# Substitutions in a minibinder against very short patch repair endonuclease

The starting design was a 78-residue helical minibinder, modelled with its first and third helices against bacterial very short patch repair endonuclease.

Target sequence: MADVHTKEQRSFNMSKVRSSNTKPEVKLRKALFAERFRYSLHNKKLPGKPDIVLRKYKTIIQVNGCFWHGHEGCRYFIIPKTRTEFWTHKITGTANRDKINNKKLTDLGWKVITVWECDLKTDKFEETLLEVFEQIKNES

Starting binder sequence: MSKKERKKLEKEASSTIDRALELSAKLEKNPNDIEAIEEFEKAIEQLMEYQKKGVFDPGDKVIVRILKRFLREIKKSQ

Folding the sequences together gives this model.
Amino acid sequence: MADVHTKEQRSFNMSKVRSSNTKPEVKLRKALFAERFRYSLHNKKLPGKPDIVLRKYKTIIQVNGCFWHGHEGCRYFIIPKTRTEFWTHKITGTANRDKINNKKLTDLGWKVITVWECDLKTDKFEETLLEVFEQIKNES
Amino acid sequence: MSKKERKKLEKEASSTIDRALELSAKLEKNPNDIEAIEEFEKAIEQLMEYQKKGVFDPGDKVIVRILKRFLREIKKSQ
Repeated sequence: MADVHTKEQRSFNMSKVRSSNTKPEVKLRKALFAERFRYSLHNKKLPGKPDIVLRKYKTIIQVNGCFWHGHEGCRYFIIPKTRTEFWTHKITGTANRDKINNKKLTDLGWKVITVWECDLKTDKFEETLLEVFEQIKNES
Repeated sequence: MSKKERKKLEKEASSTIDRALELSAKLEKNPNDIEAIEEFEKAIEQLMEYQKKGVFDPGDKVIVRILKRFLREIKKSQ
């Protein structure tokens, strides 16, 4: 087994544990790898411990679950009817941290691409991927 | 096809994608590796068979399309 395959399999598993649903993120990472983009995962030294770091392009990709990160206007962002105040507070806190961390990253010179998991589903995947590829290559 | 058979094929197809990705990375570093080229071709042929059986979702299809393009580029450079 090649070293790259083993290492990336472990990274996938660790990423899955931290994300509520990592299947769309896994396909995004595989598509990036297939297109010959190279990246590191879950950089702990950067604000927000970003999911995907492409150093060659000074670009960060954050893959956000629509529920946990509060994707406004998304059909997958529905606050549960039970314990509504608890969930609203938790999601609002996450969204605020996202804003703070993204600003810290851009202040450090990183381009930050946010990809919502709903935009990686089924009929949207290819369009989203092409937009991500274009954004990676474009200068901020 | 039964649900059990489909799940088995889906797992095999996913493993074949992973192997093709590994081979593509190897070929990026050494595009003249004849053995890797042959293995990559076989993996792509297997992926095309899985696609005919309908086991890929749209994301898988895009990944396979990108890998097929890379194979063509490698073979043109020979």

Binder residues L21, A25, I63, I66 and L67 covered a target helix around A31, F33 and A34, while binder P58 and V62 reached target T122, F125 and E126. Salt bridges to target K27, K30, E35, R36, R38 and E126 surrounded this mostly nonpolar centre.

Every structure and binding effect described here is a computational prediction, not a measurement. Each variant was made from the best design so far, called the reference, and compared with it.

## I66W

Binder I66, in helix 3, rested against target A34, E35 and F133. The predicted effect of tryptophan here on affinity was strongly detrimental. The variant could not be placed reliably on the target, probably because the indole was too large for the space that isoleucine filled.

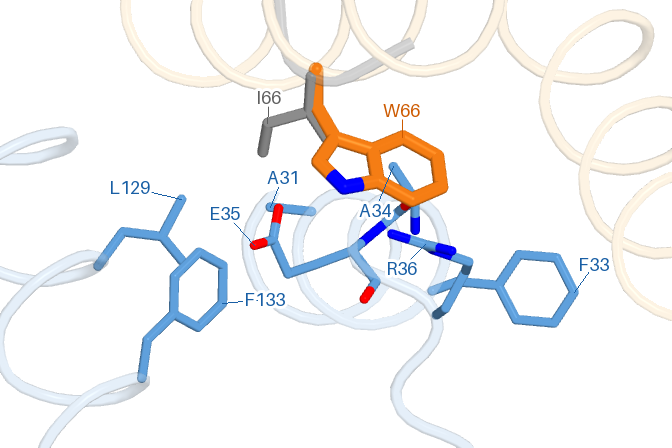
I66W overlaid on the reference pose near target A34, E35 and F133, with the old side chain gray, the new one orange and target residues blue. Only one of the repeated predictions is pictured each time, with dashes for its possible hydrogen bonds; only those that persist from model to model count as bonds in the text.

## E28D

In helix 1, binder E28 lay against target R36 and formed a salt bridge with R38. With the shorter aspartate, predicted affinity was higher, and this variant became the reference. D28 had the same partners, so the contacts alone did not explain the gain. A shorter side chain may lose less freedom of movement on pairing.

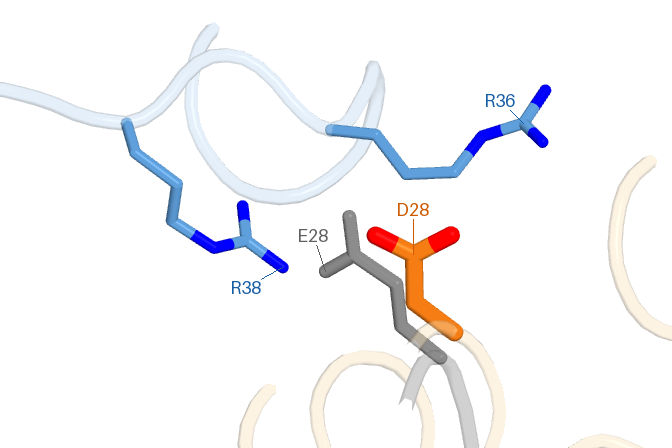
E28D beside target R36 and R38.

## L21W

Tryptophan replaced binder L21, which touched target K30, F33 and A34 from helix 1. The computed verdict was a severely impaired binder. No dependable bound arrangement emerged, suggesting that a bulky ring could not fit between the helices.

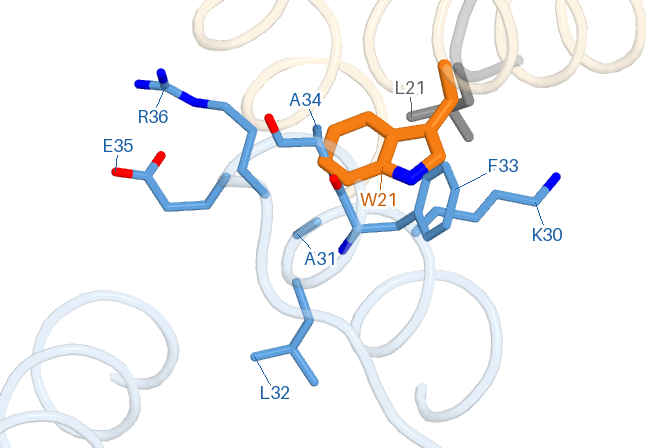
L21W overlaid on the reference pose near target K30, F33 and A34.

## L21M

The same leucine, against target K30, F33 and A34, was changed to methionine. With L21M applied, binding was expected to be greatly reduced. M21 still reached all three residues, leaving no lost contact to blame. Leucine's compact, branched shape may have fitted better than a longer, flexible chain.

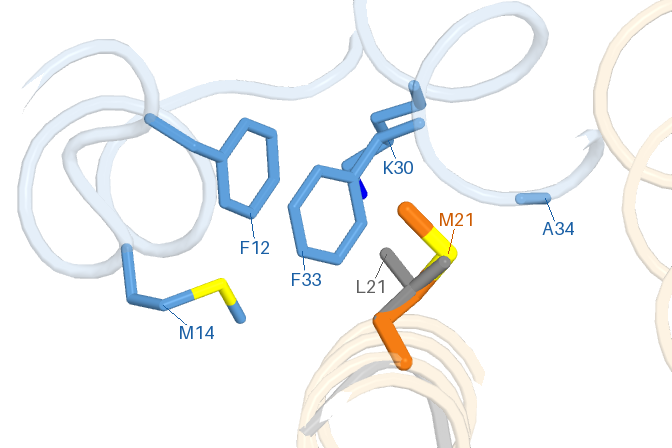
L21M with target F12, M14, K30, F33 and A34, the reference binder overlaid on the variant's pose.

## R69F

Binder R69, in helix 3, formed a salt bridge with target E35. Substituting phenylalanine appeared highly detrimental to modelled binding. The binder's placement became uncertain, plausibly because a nonpolar ring left the target carboxylate without its partner.

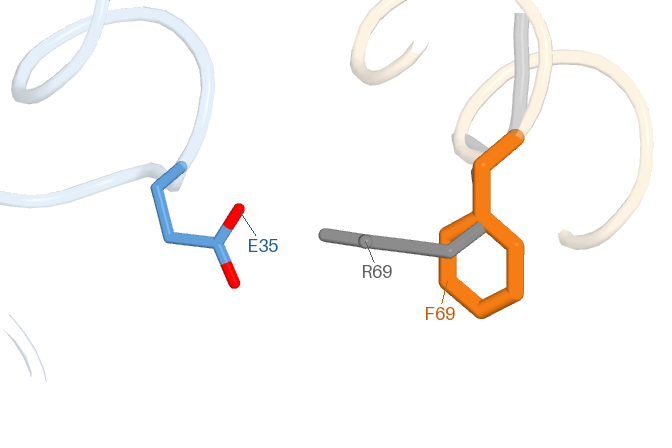
R69F overlaid on the reference pose beside target E35.

## I66F

Phenylalanine took the place of binder I66 against target A34, E35 and F133. The computed effect on affinity was a large loss. As with tryptophan, no convincing complex formed, so even the smaller aromatic ring seemed a poor fit.

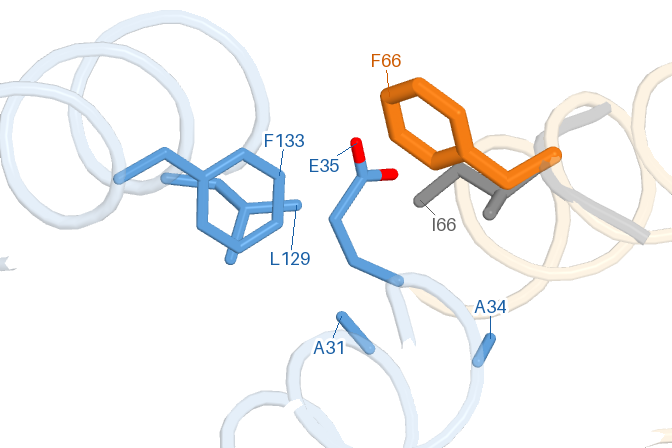
I66F overlaid on the reference pose among target A31, A34, E35, L129 and F133.

## R65K

Binder R65, which paired with target E126 from helix 3, was changed to lysine. The variant had higher predicted affinity than the reference, and R65K was carried forward alongside E28D. K65 made the same salt bridge, so the reason was not evident from the contacts. Its smaller charged group may have been easier to accommodate.

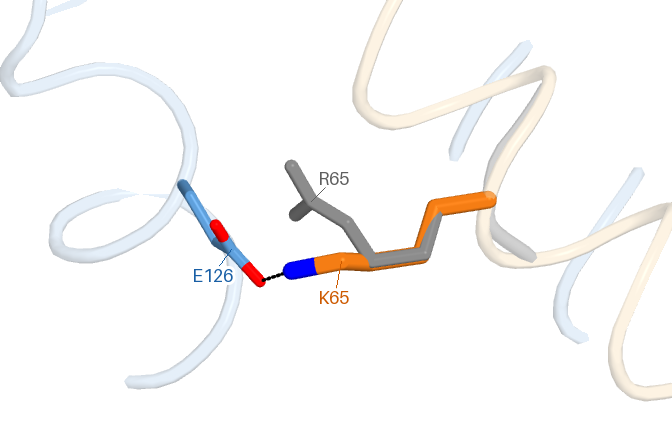
R65K beside target E126, the reference binder overlaid on the variant's pose.

## D28W

Tryptophan replaced binder D28, which touched target R36 and paired with R38. The prediction was a much poorer binder. W28 still lay against R36, but the salt bridge was gone. Binder I66 also lost target F133, and binder L67 lost target A34, suggesting that a bulky, neutral residue at the edge could loosen the centre.

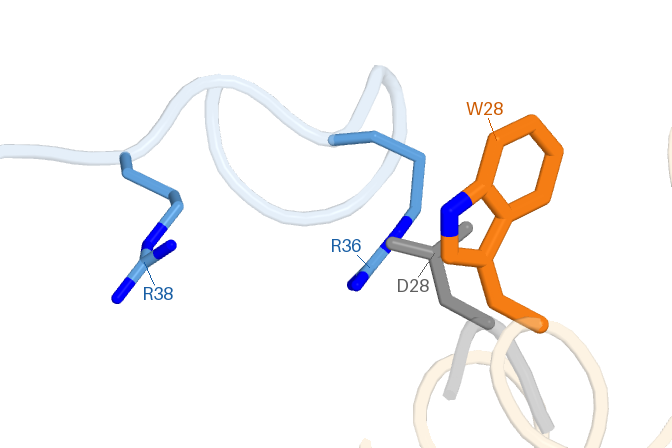
D28W beside target R36 and R38.

## I66M

Binder I66, in contact with target A34, E35 and F133, was next changed to methionine. With this substitution, expected binding fell sharply. Again the binder found no reliable position. Since a flexible chain fared as poorly as the rings, the site probably depended on isoleucine's short, branched shape as well as its nonpolar character.

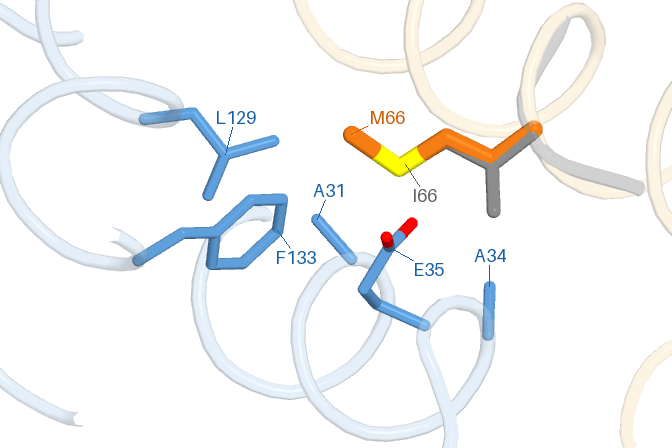
I66M overlaid on the reference pose among target A31, A34, E35, L129 and F133.

## I63R

In the current reference, binder I63 in helix 3 touched target K30 and A31. Arginine here appeared very damaging to predicted binding. No trustworthy complex resulted. The substitution likely forced a long, positive side chain into a nonpolar contact flanked by target K27 and K30.

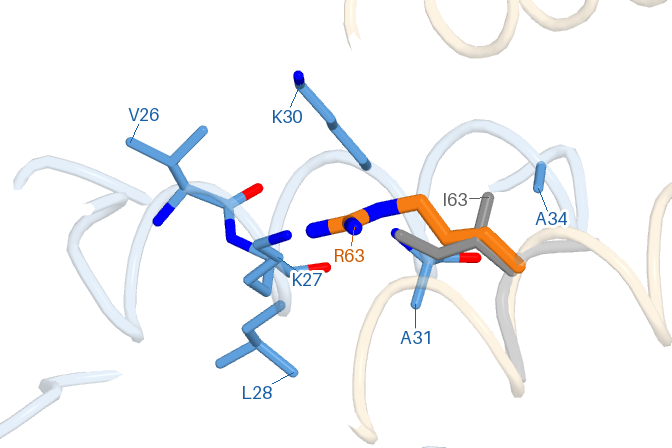
I63R overlaid on the reference pose near target K27, K30 and A31.

## E73A

Binder E73, late in helix 3, formed a salt bridge with target R36. Trimming it to alanine had a strongly detrimental effect on computed affinity. The bound position became uncertain, which suggested that this charge helped anchor the end of the helix.

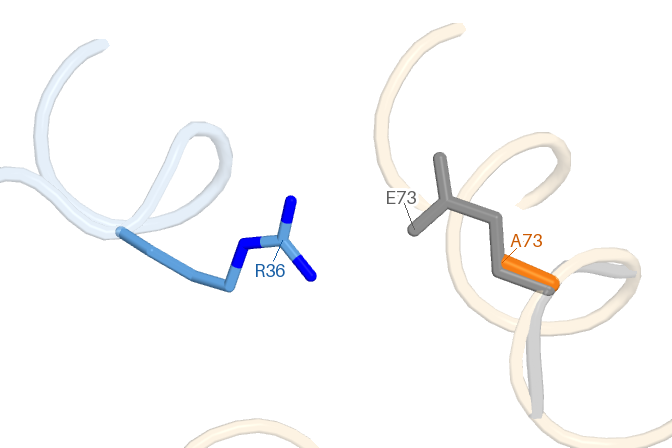
E73A overlaid on the reference pose beside target R36.

## K65E

This substitution reversed the charge of binder K65, the partner of target E126. Predicted affinity was far lower than for the reference. E65 made no consistent contact with the target, and binder D60 no longer rested against target K27. Repulsion between the two glutamates was the likely cause.

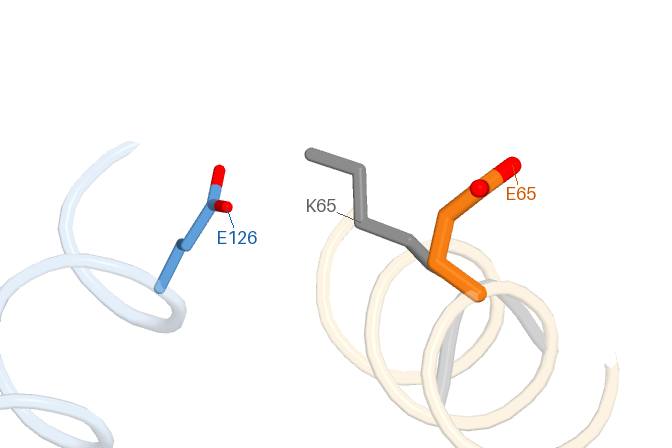
K65E with target E126.

## D18L

Leucine replaced binder D18, which formed a salt bridge from helix 1 to target K30. The computed verdict was a roughly equivalent binder, and the reference kept its aspartate. L18 leaned against target R18 instead. Either the new contact offset the lost bridge, or the bridge had contributed little.

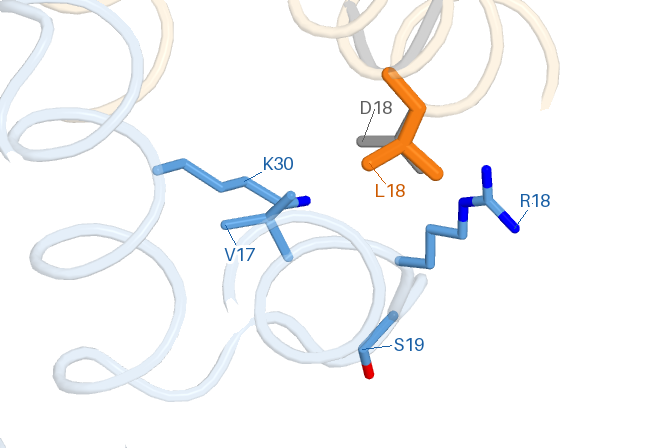
D18L with target V17, R18, S19 and K30, the reference binder overlaid on the variant's pose.

## F70W

Binder F70, in helix 3, lay against target R36. With tryptophan in its place, binding was predicted to be about maintained, so the reference stood. W70 kept that contact and added a hydrogen bond to the backbone of target A34. The binder shifted, and target R36 exchanged its salt bridge with binder E73 for one with binder D28. Gains and losses may have cancelled.

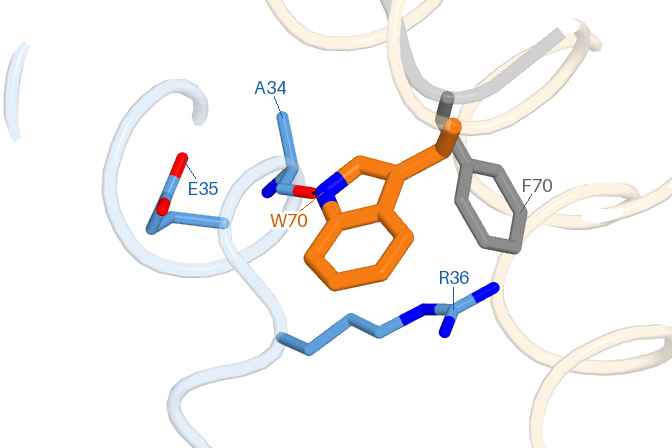
F70W beside target A34, E35 and R36.

## G59Y

Binder G59, near the start of helix 3, only grazed target F125. Tyrosine here appeared beneficial to modelled binding, and the variant became the reference.

Y59 nestled against target P24, K27, T122 and F125 and formed a hydrogen bond to the backbone of L120. As the binder shifted, its D57 gained a salt bridge with target K23, while its D60 lost packing against target K27. The ring probably filled space that glycine had left empty.

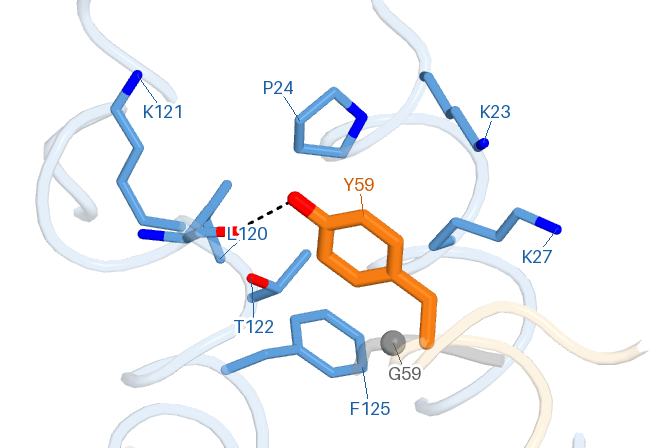
G59Y among target K23, P24, K27, L120, T122 and F125.

## F70Y

This substitution added a hydroxyl to binder F70, the ring against target R36. Essentially no effect on affinity was predicted, and phenylalanine was retained. Y70 made the same contact. All three aromatic residues performed similarly, suggesting that a flat face against the arginine was sufficient.

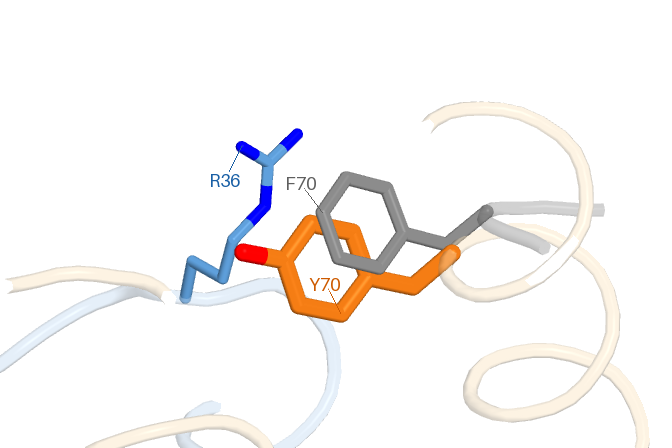
F70Y beside target R36.

## I63L

Binder I63, now touching target K27 and A31, was changed to its isomer leucine. The variant's predicted affinity was lower than the reference's. L63 contacted target K30 and A31, and binder D57 lost its bridge to target K23. Moving the branch point may have changed how this end of the helix was seated.

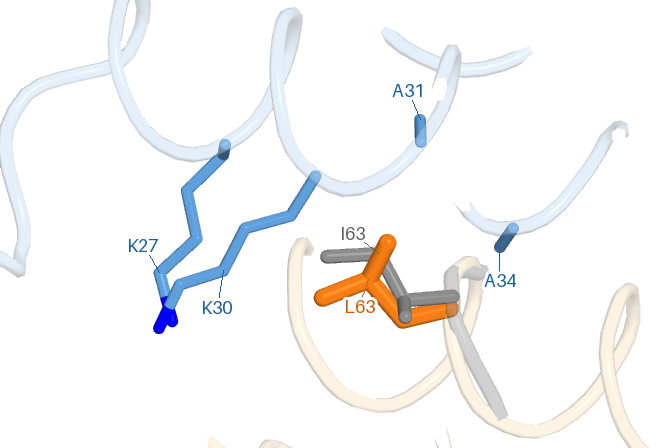
I63L among target K27, K30, A31 and A34.

## Y59V

Valine replaced binder Y59, which touched target P24, K27, T122 and F125 and hydrogen-bonded to L120. The modelled result was a greatly weakened binder. V59 retained K27, T122 and F125 but lost P24 and the hydrogen bond. Binder D57 also parted from target K23, and binder I63 from target K27. Tyrosine's reach and hydroxyl may both have mattered, though this variant did not separate them.

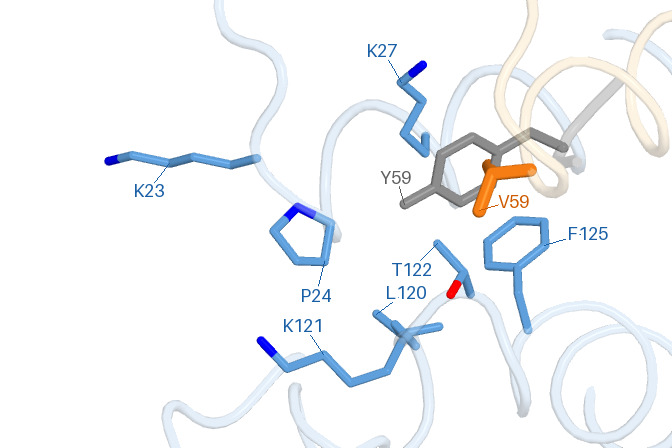
Y59V among target P24, K27, L120, T122 and F125.

## L21T

Binder L21, against target K30, F33 and A34, was changed to the smaller, polar threonine. With L21T applied, binding was expected to be reduced. T21 kept F33 and A34 but no longer reached K30. Binder D28 lost its bridge to target R38, and binder I63 lost target K27. Together with the tryptophan and methionine variants, this pointed to a site closely matched to leucine.

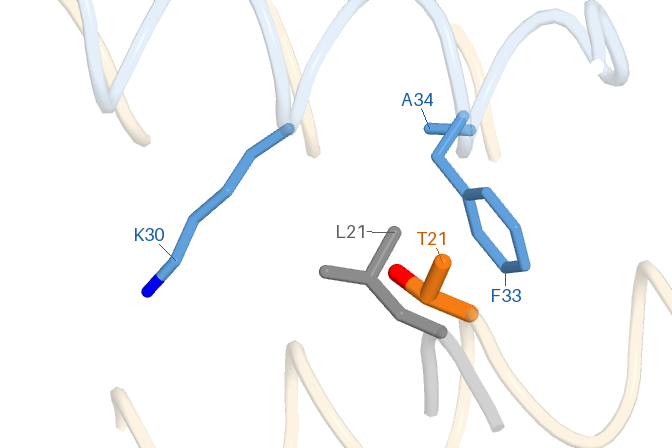
L21T beside target K30, F33 and A34.

## The final design: E28D, G59Y and R65K

The best design carried E28D, G59Y and R65K. It was predicted to bind far better than the starting design, and its interface was modelled with confidence.

Final binder sequence: MSKKERKKLEKEASSTIDRALELSAKLDKNPNDIEAIEEFEKAIEQLMEYQKKGVFDPYDKVIVKILKRFLREIKKSQ

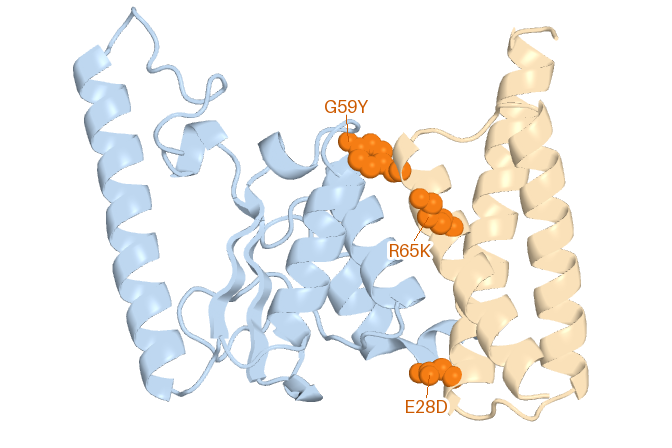
The final complex, with the target pale blue, the binder pale orange and the side chains of E28D, G59Y and R65K as orange spheres.

## What this target wants from a binder

The predictions favored compact, branched, nonpolar side chains over target A31, F33, A34 and F133: leucine at binder position 21 and isoleucine at 63 and 66. Added bulk paid off at position 59, where tyrosine reached target P24, F125 and the L120 backbone.

Around this centre, they favored complementary charges: binder D28 for target R38, binder K65 for target E126, binder R69 for target E35 and binder E73 for target R36. Binder position 70 accepted phenylalanine, tyrosine or tryptophan, and position 18 accepted aspartate or leucine.

The changes to avoid, by these predictions, were removing or reversing the charges at 28, 65, 69 and 73, shrinking Y59 to valine, and reshaping the central side chains, where even conservative substitutions such as L21M and I63L fared worse.